Substitutions in an antibody Fv modelled against bacterial copper-exporting P-type ATPase A

The chosen site on bacterial copper-exporting P-type ATPase A is largely helical and mixes lysine, arginine and glutamate with methionine and small alanines. A binder must cover the nonpolar surface while accommodating charges of both signs. All structures and binding effects described here were computed, and none was measured.

Target sequence: MLKLKVEGMTCNHCVMAVKKALSRGPGVERAEVSLERGEALVEGNADPKALIQAVEAEGYRAEVLA

Starting Fv: VH: QVQLQQSGAELAKPGASVNLSCKASGYTFTSYIMHWVKQRPGQGLEWIGYIYPGSGYTSYNQQFKDKATLTADKSSSTAYMQLSRLTYEDSSVYYCARQTRLSDPDSDYGLVWGTGTTVTVSS VL: DVLMTQIPLSLPVSLGDQASISCRSSQNLQDDDGINFLEWYLQKPGQSPKLLIYKASNRASGVPDRFSGSGSGTDFTLKISRVEAEDLGVYYCFQDWHLPDTFGSGTKLEIK

Computed backbone of the complex, before any changes:
């Protein structure tokens, strides 16, 4: 279980973009994205660096929280 | 509006390399994913991979990871694909295609395609 | 990899006919919010592909309403209610939910 801080999400379209980027990540089983908290919760066995890069490819900033 | 102008036809010998270019206009180049796609003569479309020009992040189809190298030059709004160690099987039309972001409201979600570059590998 | 199977591979029609093209994916293309990441493209002879339908059923801007997309999950259909000469070419389905992104094998719409 991995938690990311995601900066720059301002609408539901942003949430969909981040959720898609994370959900396609190798080893990801499920991703939940909260617009209100600016956070994503990722289930599975995924490399955090790859997830950050995928989110940043969508134009957002991401970092690991836990 | 969105235009992707690709470089002209390439004639190359087996074993050589070529560098294909895709010049973008009509949008913020660094904010959108750019895909590359191969189409062999009389055959379908194969996804090569994409680059995010804002960061240089790339994702490759495993088939192409030792064949194609994707780069981008932010200052000229140009994406590049280098094809290495060419064989006759690399003779194809190669497209760049910009992906619309899901975060863009009121936009068609999908690919806007470039003009295509024909690569011919011949002795 | 997600295999995208299109049926038929060749579809000869008369102008004014209805045409129907099937695309089946080997894996589910629907996310947990119900969005289907399936697109349809038309490549006319000598041209680049152009977007017709996105998210399985939404017509792209400028696409005539005689084109419609339907389906969900693994089974998708493109219909043309009245084929016109400008509709001739090769139709591809495309998925971008699973990496690597994959195209269908193509369906050639041609005049018989």
């Amino acid at each position: 279980m991995l938690k990311l801080k995601v900066e720059g999400m301002t609408c539901n379209h942003c949430v969909m973009a981040v959720k898609k980027a994370l959900s396609r990540g190798p080893g990801v089983e499920r991703a939940e994205v909260s617009l209100e908290r600016g956070e994503a919760l990722v289930e599975g066995n995924a490399d955090p660096k790859a997830l950050i890069q995928a989110v940043e490819a969508e134009g957002y900033r991401a970092e690991v929280l836990a | 509006q969105v235009q992707l102008q690709q470089s002209g036809a390439e004639l190359a010998k087996p074993g050589a390399s070529v560098n294909l270019s895709c010049k973008a206009s009509g949008y913020t180049f660094t904010s959108y994913i750019m895909h590359w796609v191969k189409q062999r003569p009389g055959q379908g479309l194969e996804w090569i991979g994409y680059i995010y020009p804002g960061s240089g992040y790339t994702s490759y189809n495993q088939q192409f990871k030792d064949k194609a190298t994707l780069t981008a030059d932010k200052s000229s709004s140009t994406a590049y694909m280098q094809l290495s160690r060419l064989t006759y099987e690399d003779s194809s039309v190669y497209y760049c295609a910009r992906q619309t972001r899901l975060s863009d409201p009121d936009s068609d979600y999908g690919l806007v395609w470039g003009t295509g570059t024909t690569v011919t590998v011949s002795s | 990899d997600v295999l995208m199977t299109q049926i038929p591979l060749s579809l000869p029609v008369s102008l004014g006919d209805q045409a129907s093209i099937s695309c089946r994916s080997s894996q589910n293309l629907q996310d947990d919010d119900g969005i289907n990441f399936l697109e349809w493209y038309l490549q006319k002879p000598g041209q680049s592909p152009k977007l017709l339908i996105y998210k399985a059923s939404n017509r792209a801007s400028g696409v005539p309403d005689r084109f419609s997309g339907s389906g969900s999950g693994t089974d998708f259909t493109l219909k043309i209610s009245r084929v016109e000469a400008e509709d001739l070419g090769v139709y591809y389905c495309f998925q971008d939910w699973h990496l690597p992104d994959t195209f269908g094998s193509g369906t050639k719409l041609e005049i018989k």

Residues are numbered sequentially along each chain, without an antibody numbering scheme. H: and L: mark the binder's heavy and light chains, and unprefixed residues belong to the target. Each trial was built on and compared with the current lead, initially the starting Fv.

In trial 1, L:D101A was predicted to disfavor complex formation. L:Asp101, in CDR-L3, had formed a salt bridge with Arg24, which alanine cannot do, and the variant could not be placed reliably on the target. The charge pair may have helped anchor the starting design, which remained the lead.

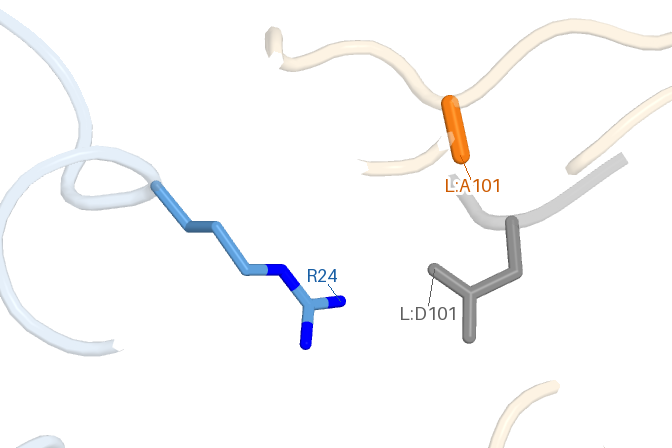
L:D101A near Arg24, with the old side chain in gray, the new one in orange and target residues in blue. Each close-up shows one of several predicted models, with close polar atoms joined by dashes; the text goes by what most predictions agree on, which may be fewer bonds.

Once H:Y52K+H:D104Y+L:F37Q+L:L99E was introduced in trial 2, the predicted interaction was severely undermined. H:Tyr52 in CDR-H2 had rested against Glu56 and Ala57, L:Phe37 against Lys20, and L:Leu99 against Arg24, while H:Asp104 had no steady contact. No dependable pose emerged. Replacing three aromatic or aliphatic contacts with polar side chains plausibly cost too much packing, and the set was discarded.

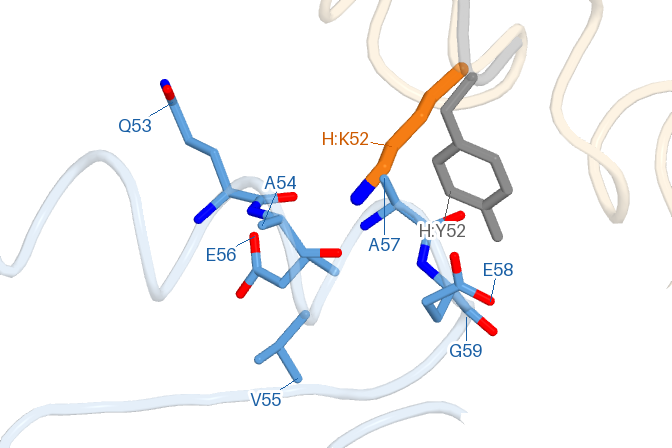
H:Y52K laid onto the earlier pose, beside target residues Gln53 to Gly59.

Trial 3, L:D31S+L:W97S, improved predicted affinity. L:Trp97 in CDR-L3 had lain against Lys20, whereas serine only grazed Arg24. Neither residue at L:31 held a steady contact, but nearby L:Asp33 in CDR-L1 gained packing against Met16. Removing the bulky indole or the charge may have let these loops settle closer. Both substitutions entered the lead.

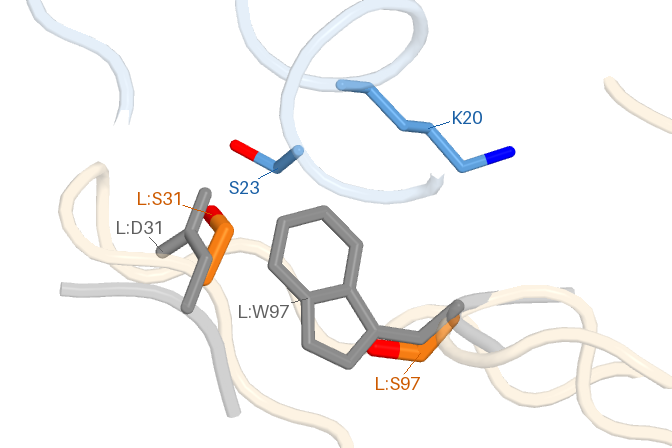
L:W97S and L:D31S, with Lys20 and Ser23 of the target.

The H:S103D+L:D96G variant of trial 4 was predicted to bind less avidly than the current lead. H:Ser103 in CDR-H3 had hydrogen-bonded to Tyr60 and the Glu58 backbone, and L:Asp96 had combined a salt bridge to Lys20 with backbone hydrogen bonds to Lys20 and Arg24. The pose shifted, leaving the new aspartate brushing Thr10 and the glycine making a backbone hydrogen bond to Asn12. These apparently compensated poorly for two polar anchors, and neither was kept.

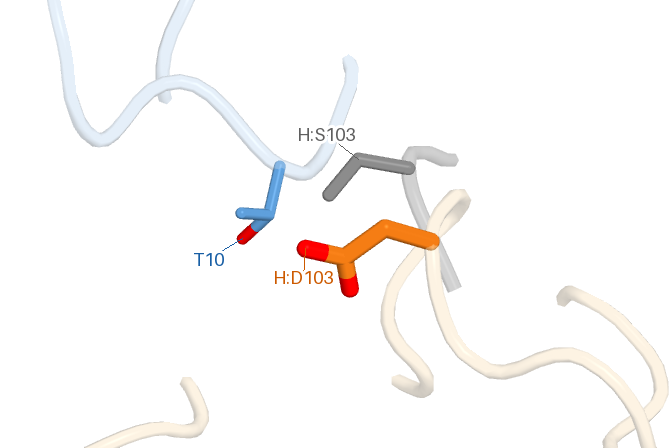
H:S103D near Thr10, with the old binder laid onto the new pose.

For trial 5, H:R101G+H:L102P, the computed verdict was strongly detrimental. In CDR-H3, H:Arg101 had contacted Glu58, and H:Leu102 had covered Ala17 and Lys20. The variant's position on the target was uncertain. Glycine removes a side chain and proline restricts the backbone, so both packing and loop shape may have suffered. The lead was unchanged.

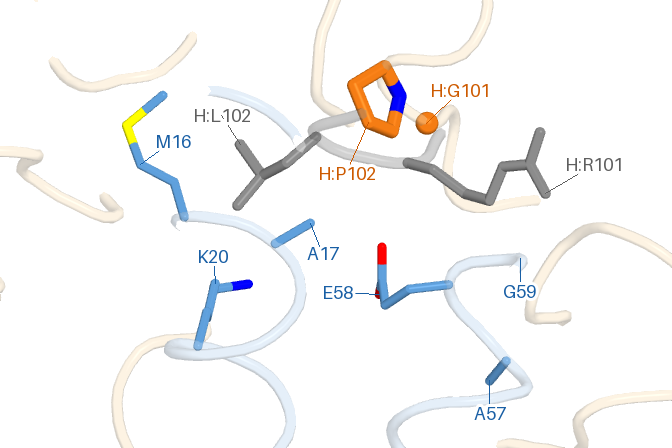
H:L102P and H:R101G laid onto the earlier pose, near Met16, Ala17, Lys20 and Glu58.

According to the structural model, H:S59I increased binding in trial 6. Neither serine nor isoleucine at this CDR-H2 position touched the target consistently, so the contacts did not explain the gain. The substitution was carried forward.

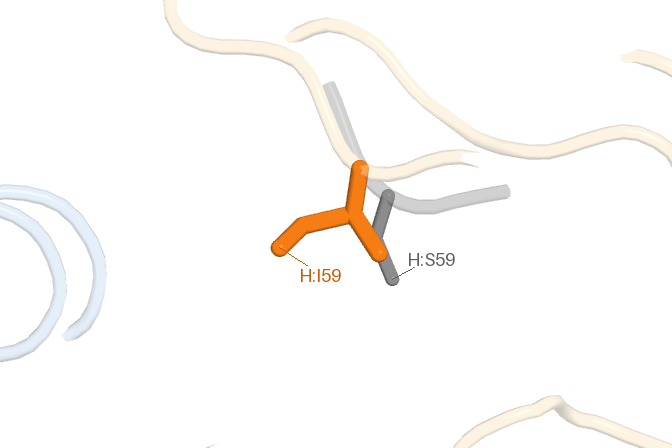
H:S59I, with no target residue close enough to be drawn.

In trial 7, H:Y52R+L:L99V was predicted to disfavor complex formation by a wide margin. H:Tyr52 had covered Glu56 and Ala57 and hydrogen-bonded to the Glu56 backbone. Arginine moved along to Ala57 and Glu58, bonding to the Ala57 backbone. Valine retained the L:Leu99 contact with Arg24 but not that with Pro26, and packing elsewhere against Ala50, Ala57 and Glu58 was lost. A flat ring and a longer aliphatic side chain seemed to fit better, and the pair was dropped.

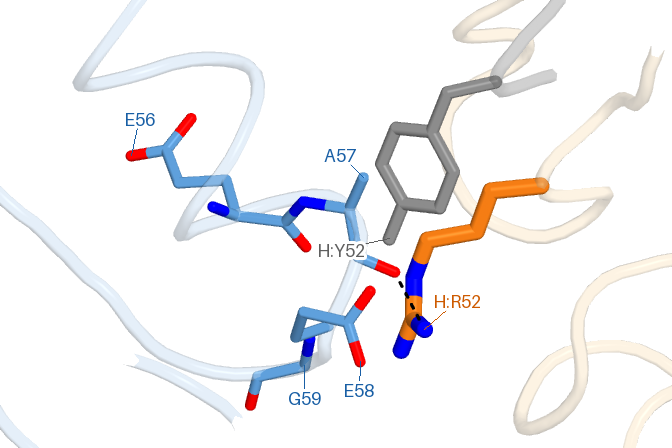
H:Y52R beside target residues Glu56 to Gly59.

With L:D96T+L:L99R in trial 8, the modelled interaction was weakened. The L:Asp96 salt bridge to Lys20 and the L:Leu99 contacts with Arg24 and Pro26 disappeared. In a different pose, threonine skimmed Met1, while arginine bonded to the Met1 backbone and lay against Ala66. Removing an acid and adding a base probably made CDR-L3 a poor match for the basic helix. The lead stood.

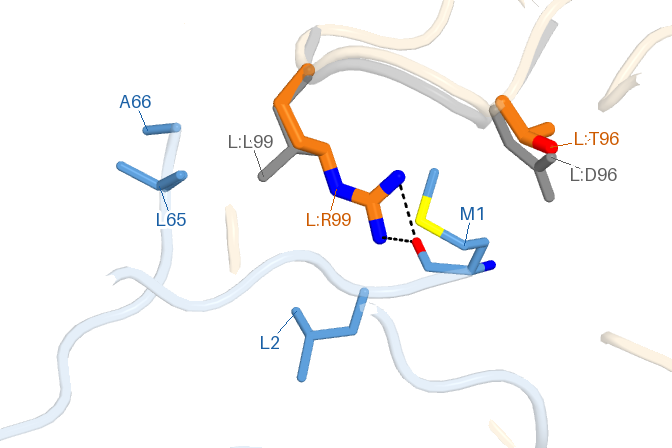
L:L99R and L:D96T near Met1, Leu2, Leu65 and Ala66, with the old binder laid onto the new pose.

Trial 9, L:I35V+L:D101A, raised predicted affinity and became the current lead. Valine preserved the CDR-L1 contact with Met16, while alanine gave up the salt bridge to Arg24. H:Tyr50 gained a hydrogen bond to Gln53, and both it and H:Tyr52 now lay against that residue, although H:Tyr52 lost its bond to the Glu56 backbone. L:D101A alone had been unfavorable in trial 1, so its effect appeared to depend on the accompanying valine or on the substitutions acquired since.

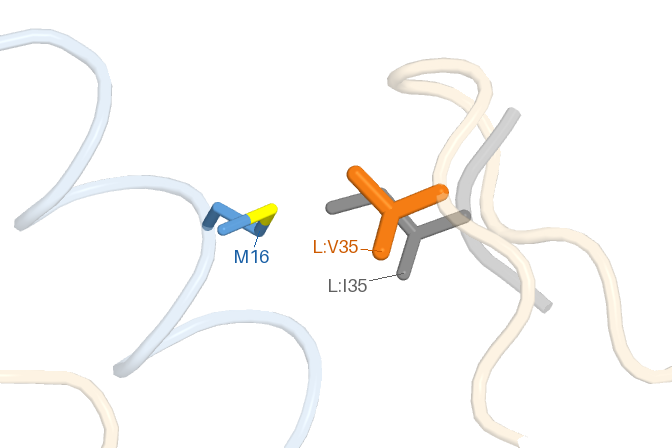
L:I35V beside Met16 of the target.

The H:Q99E+H:S107K variant of trial 10 was expected to bind about as well as the current lead. At H:99 in CDR-H3, a hydrogen bond to Arg24 became a salt bridge, but the new carboxylate also sat near Glu58, so attraction and repulsion may have cancelled. H:107 made no steady contact in either form. H:Ser55 gained a hydrogen bond to Gln53 as H:Tyr50 and H:Tyr52 lost hold of it, and H:Tyr52 regained the Glu56 backbone. The pair was not adopted.

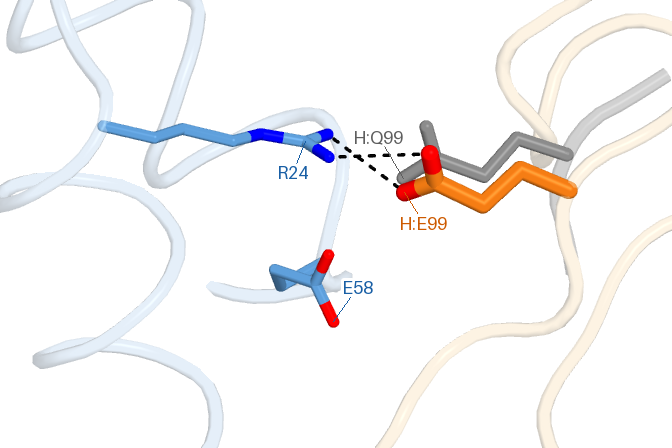
H:Q99E with Arg24 and Glu58 of the target.

For trial 11, H:Y52V+H:Y57I+H:R101Y+L:D33L, the predicted effect was highly detrimental. The two CDR-H2 tyrosines had together covered Lys49, Ala50, Gln53, Glu56 and Ala57. H:Arg101 had lain against Ala57 and Glu58, and L:Asp33 had touched Met16 and paired with Lys19. No reliable complex was obtained. Smaller branched residues probably could not replace the rings, but the lost charges may have mattered as much. None was retained.

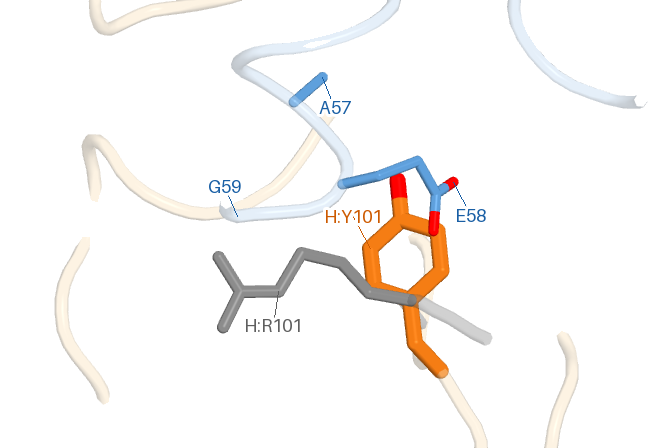
H:R101Y laid onto the earlier pose, near Ala57, Glu58 and Gly59.

In the model for trial 12, H:Y57L+H:Q99G+H:S103G+L:D96K sharply decreased binding. The substitutions removed the ring lying over Lys49, Ala50 and Gln53, along with the side chains that hydrogen-bonded to Arg24 and the Glu58 backbone. They also reversed the charge of L:Asp96, by then paired with both Lys20 and Arg24, which would be expected to cause repulsion. The variant had no well-defined pose and was set aside.

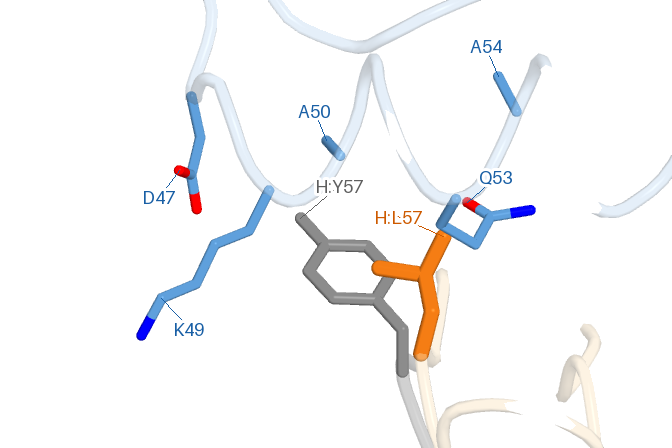
H:Y57L laid onto the earlier pose, near Asp47, Lys49, Ala50, Gln53 and Ala54.

In trial 13, H:Q99E alone was expected to leave complex formation essentially unaffected. Glutamate again exchanged a hydrogen bond for a salt bridge to Arg24 while approaching Glu58, and the CDR-H2 contacts rearranged as in trial 10. That rearrangement therefore did not require H:S107K. A salt bridge beside a like charge seemed to offer little net benefit, and the lead kept glutamine.

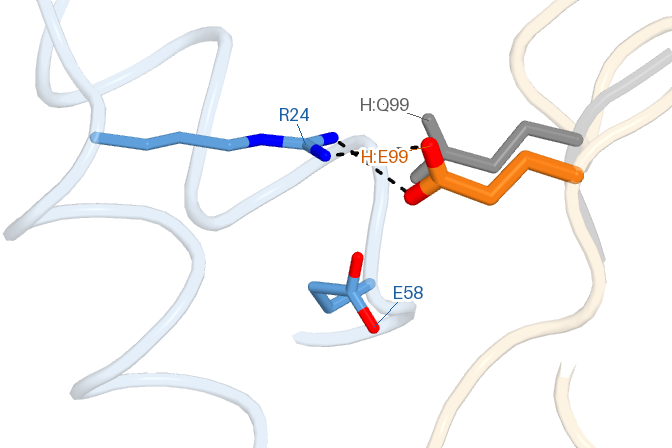
H:Q99E alone, shown with Arg24 and Glu58.

Once H:Y52P+H:L102F was made in trial 14, the computed interaction was greatly undermined. H:Tyr52 had spanned Gln53, Glu56 and Ala57, while H:Leu102 had sat against Ala17 and Lys20 and made backbone hydrogen bonds to His13 and Glu58. The variant could not be positioned with confidence. Proline may have distorted CDR-H2, or phenylalanine may have crowded the space between the helices. Both were rejected.

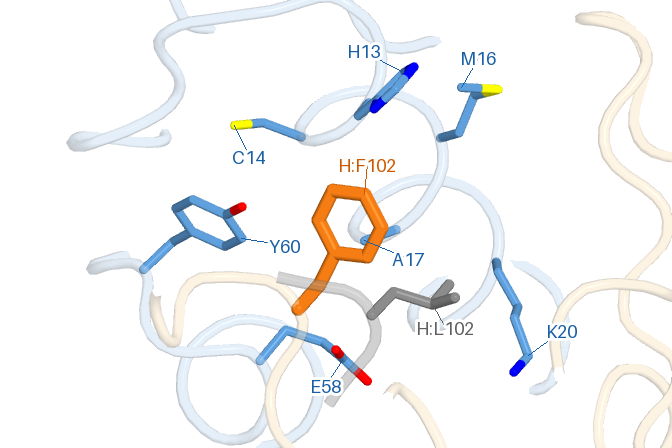
H:L102F among target residues including His13, Met16, Ala17, Lys20 and Glu58.

Trial 15, H:I33E+H:I59S+H:Y109S+L:S97W, markedly weakened predicted affinity. In CDR-H1, the H:Ile33 contact with Ala57 gave way to a glutamate salt bridge with Arg24. The serines lost the packing that H:Ile59 by then made against Pro26 and the hydrogen bond from H:Tyr109 to Lys20. The restored tryptophan covered Met16 and Lys20, but H:Tyr50 and H:Tyr52 left Gln53. The new contacts apparently did not repay these losses and the reversal of two earlier substitutions, so the lead was retained.

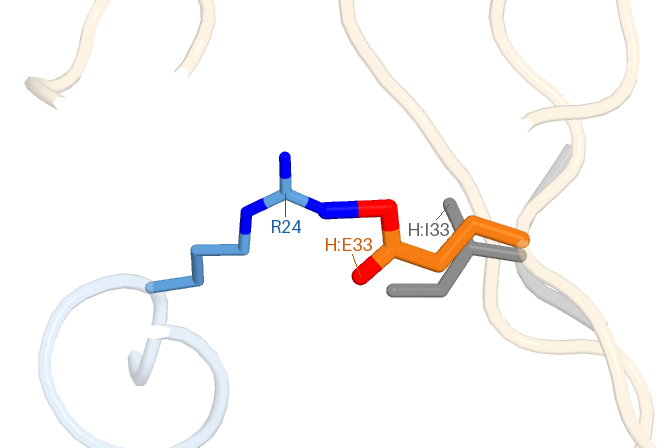
H:I33E near Arg24, with the old binder laid onto the new pose.

The H:Y50L+H:Q99E+H:S107K+H:D108P variant of trial 16 was predicted to bind more avidly than the current lead, and replaced it. Leucine gave up the H:Tyr50 contacts with Gln53, to which H:Ser55 now hydrogen-bonded. H:Tyr52 exchanged Glu56 for Ala54, H:Tyr57 reached Asp47, and H:Arg101 lost packing against Ala57. H:Glu99 again paired with Arg24 near Glu58, while H:107 and H:108 made no steady contacts. Since H:Q99E+H:S107K had been neutral, the gain probably required H:Y50L, H:D108P or both, perhaps through resettling CDR-H2 or stiffening CDR-H3.

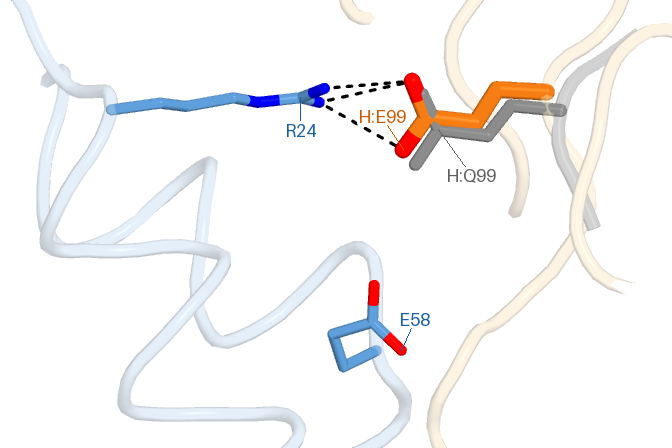
H:Q99E in the trial 16 variant, with Arg24 and Glu58.

For trial 17, H:L102Q+H:S103W+L:D96M+L:S97D, the modelled outcome was severely detrimental. Glutamine lost the H:Leu102 packing against Met16, Ala17 and Lys20 and scarcely reached Glu58. Tryptophan lay against His13 instead of reproducing the H:Ser103 hydrogen bonds to Glu58. Methionine kept the backbone bond to Arg24 but neither salt bridge of L:Asp96. Although L:Asp97 paired with Lys20, L:Asp33 lost Lys19. One relocated charge seemed unable to make up for the disrupted CDR-H3 contacts, and the set was not kept.

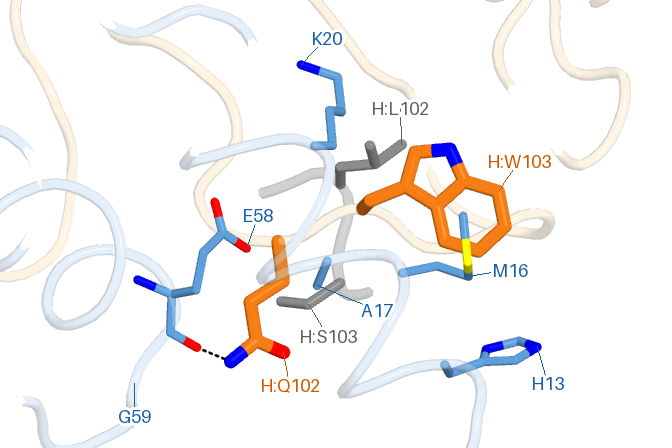
H:S103W and H:L102Q near His13, Met16, Ala17, Lys20 and Glu58, with the old binder laid onto the new pose.

According to the predicted complex, H:R101L+H:P105E greatly decreased binding in trial 18. H:Arg101 had hydrogen-bonded to the Ala57 backbone and lain against Glu58, whereas leucine made only glancing contact with either. Glutamate kept the H:Pro105 contact with His13. L:Phe37 gained Met16, but H:Tyr57 lost Asp47. The loss of a hydrogen-bond donor, a more negative loop near Glu58, or the loss of proline's rigidity could each have contributed. Neither substitution was adopted.

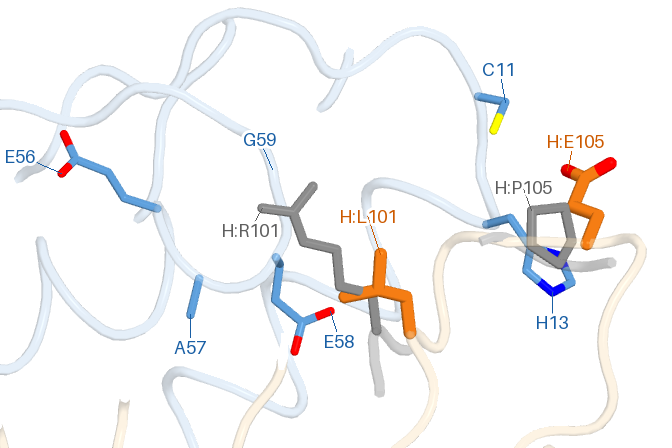
H:R101L and H:P105E near Cys11, His13 and target residues Glu56 to Gly59.

The best design overall was that of trial 16, carrying H:Y50L+H:S59I+H:Q99E+H:S107K+H:D108P and L:D31S+L:I35V+L:W97S+L:D101A. It was predicted to bind far better than the starting Fv, with a confidently modelled interface.

Final Fv: VH: QVQLQQSGAELAKPGASVNLSCKASGYTFTSYIMHWVKQRPGQGLEWIGLIYPGSGYTIYNQQFKDKATLTADKSSSTAYMQLSRLTYEDSSVYYCARETRLSDPDKPYGLVWGTGTTVTVSS VL: DVLMTQIPLSLPVSLGDQASISCRSSQNLQSDDGVNFLEWYLQKPGQSPKLLIYKASNRASGVPDRFSGSGSGTDFTLKISRVEAEDLGVYYCFQDSHLPATFGSGTKLEIK

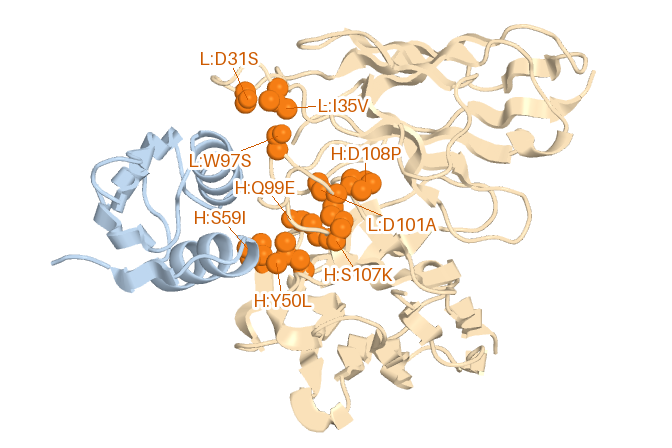
The whole final complex, with the target in pale blue, the binder in pale orange and side chains that differ from the start as orange spheres.

Most substitutions were tested in groups, so the preferences of individual positions remain inferences. Along the basic helix, the predictions favored acids at L:96, facing Lys20 and Arg24, and at L:33, facing Lys19, supported by packing from L:Phe37 and L:Leu99 and a hydrogen bond from H:Tyr109. In CDR-H3 they favored leucine at H:102 over Met16, Ala17 and Lys20, a small hydrogen-bonding serine at H:103 beside Glu58 and Tyr60, and arginine at H:101 against Ala57 and Glu58. The stretch from Asp47 to Ala57 was best served by tyrosines at H:52 and H:57, with isoleucines at H:33 and H:59 meeting Ala57 and Pro26.

The predictions disfavored combinations that removed those tyrosines, altered H:101 to H:103, or neutralized or reversed L:Asp96. An added salt bridge was no guarantee of improvement, particularly beside Glu58. The computed gains came from changing residues with weak or replaceable contacts while leaving the central anchors intact.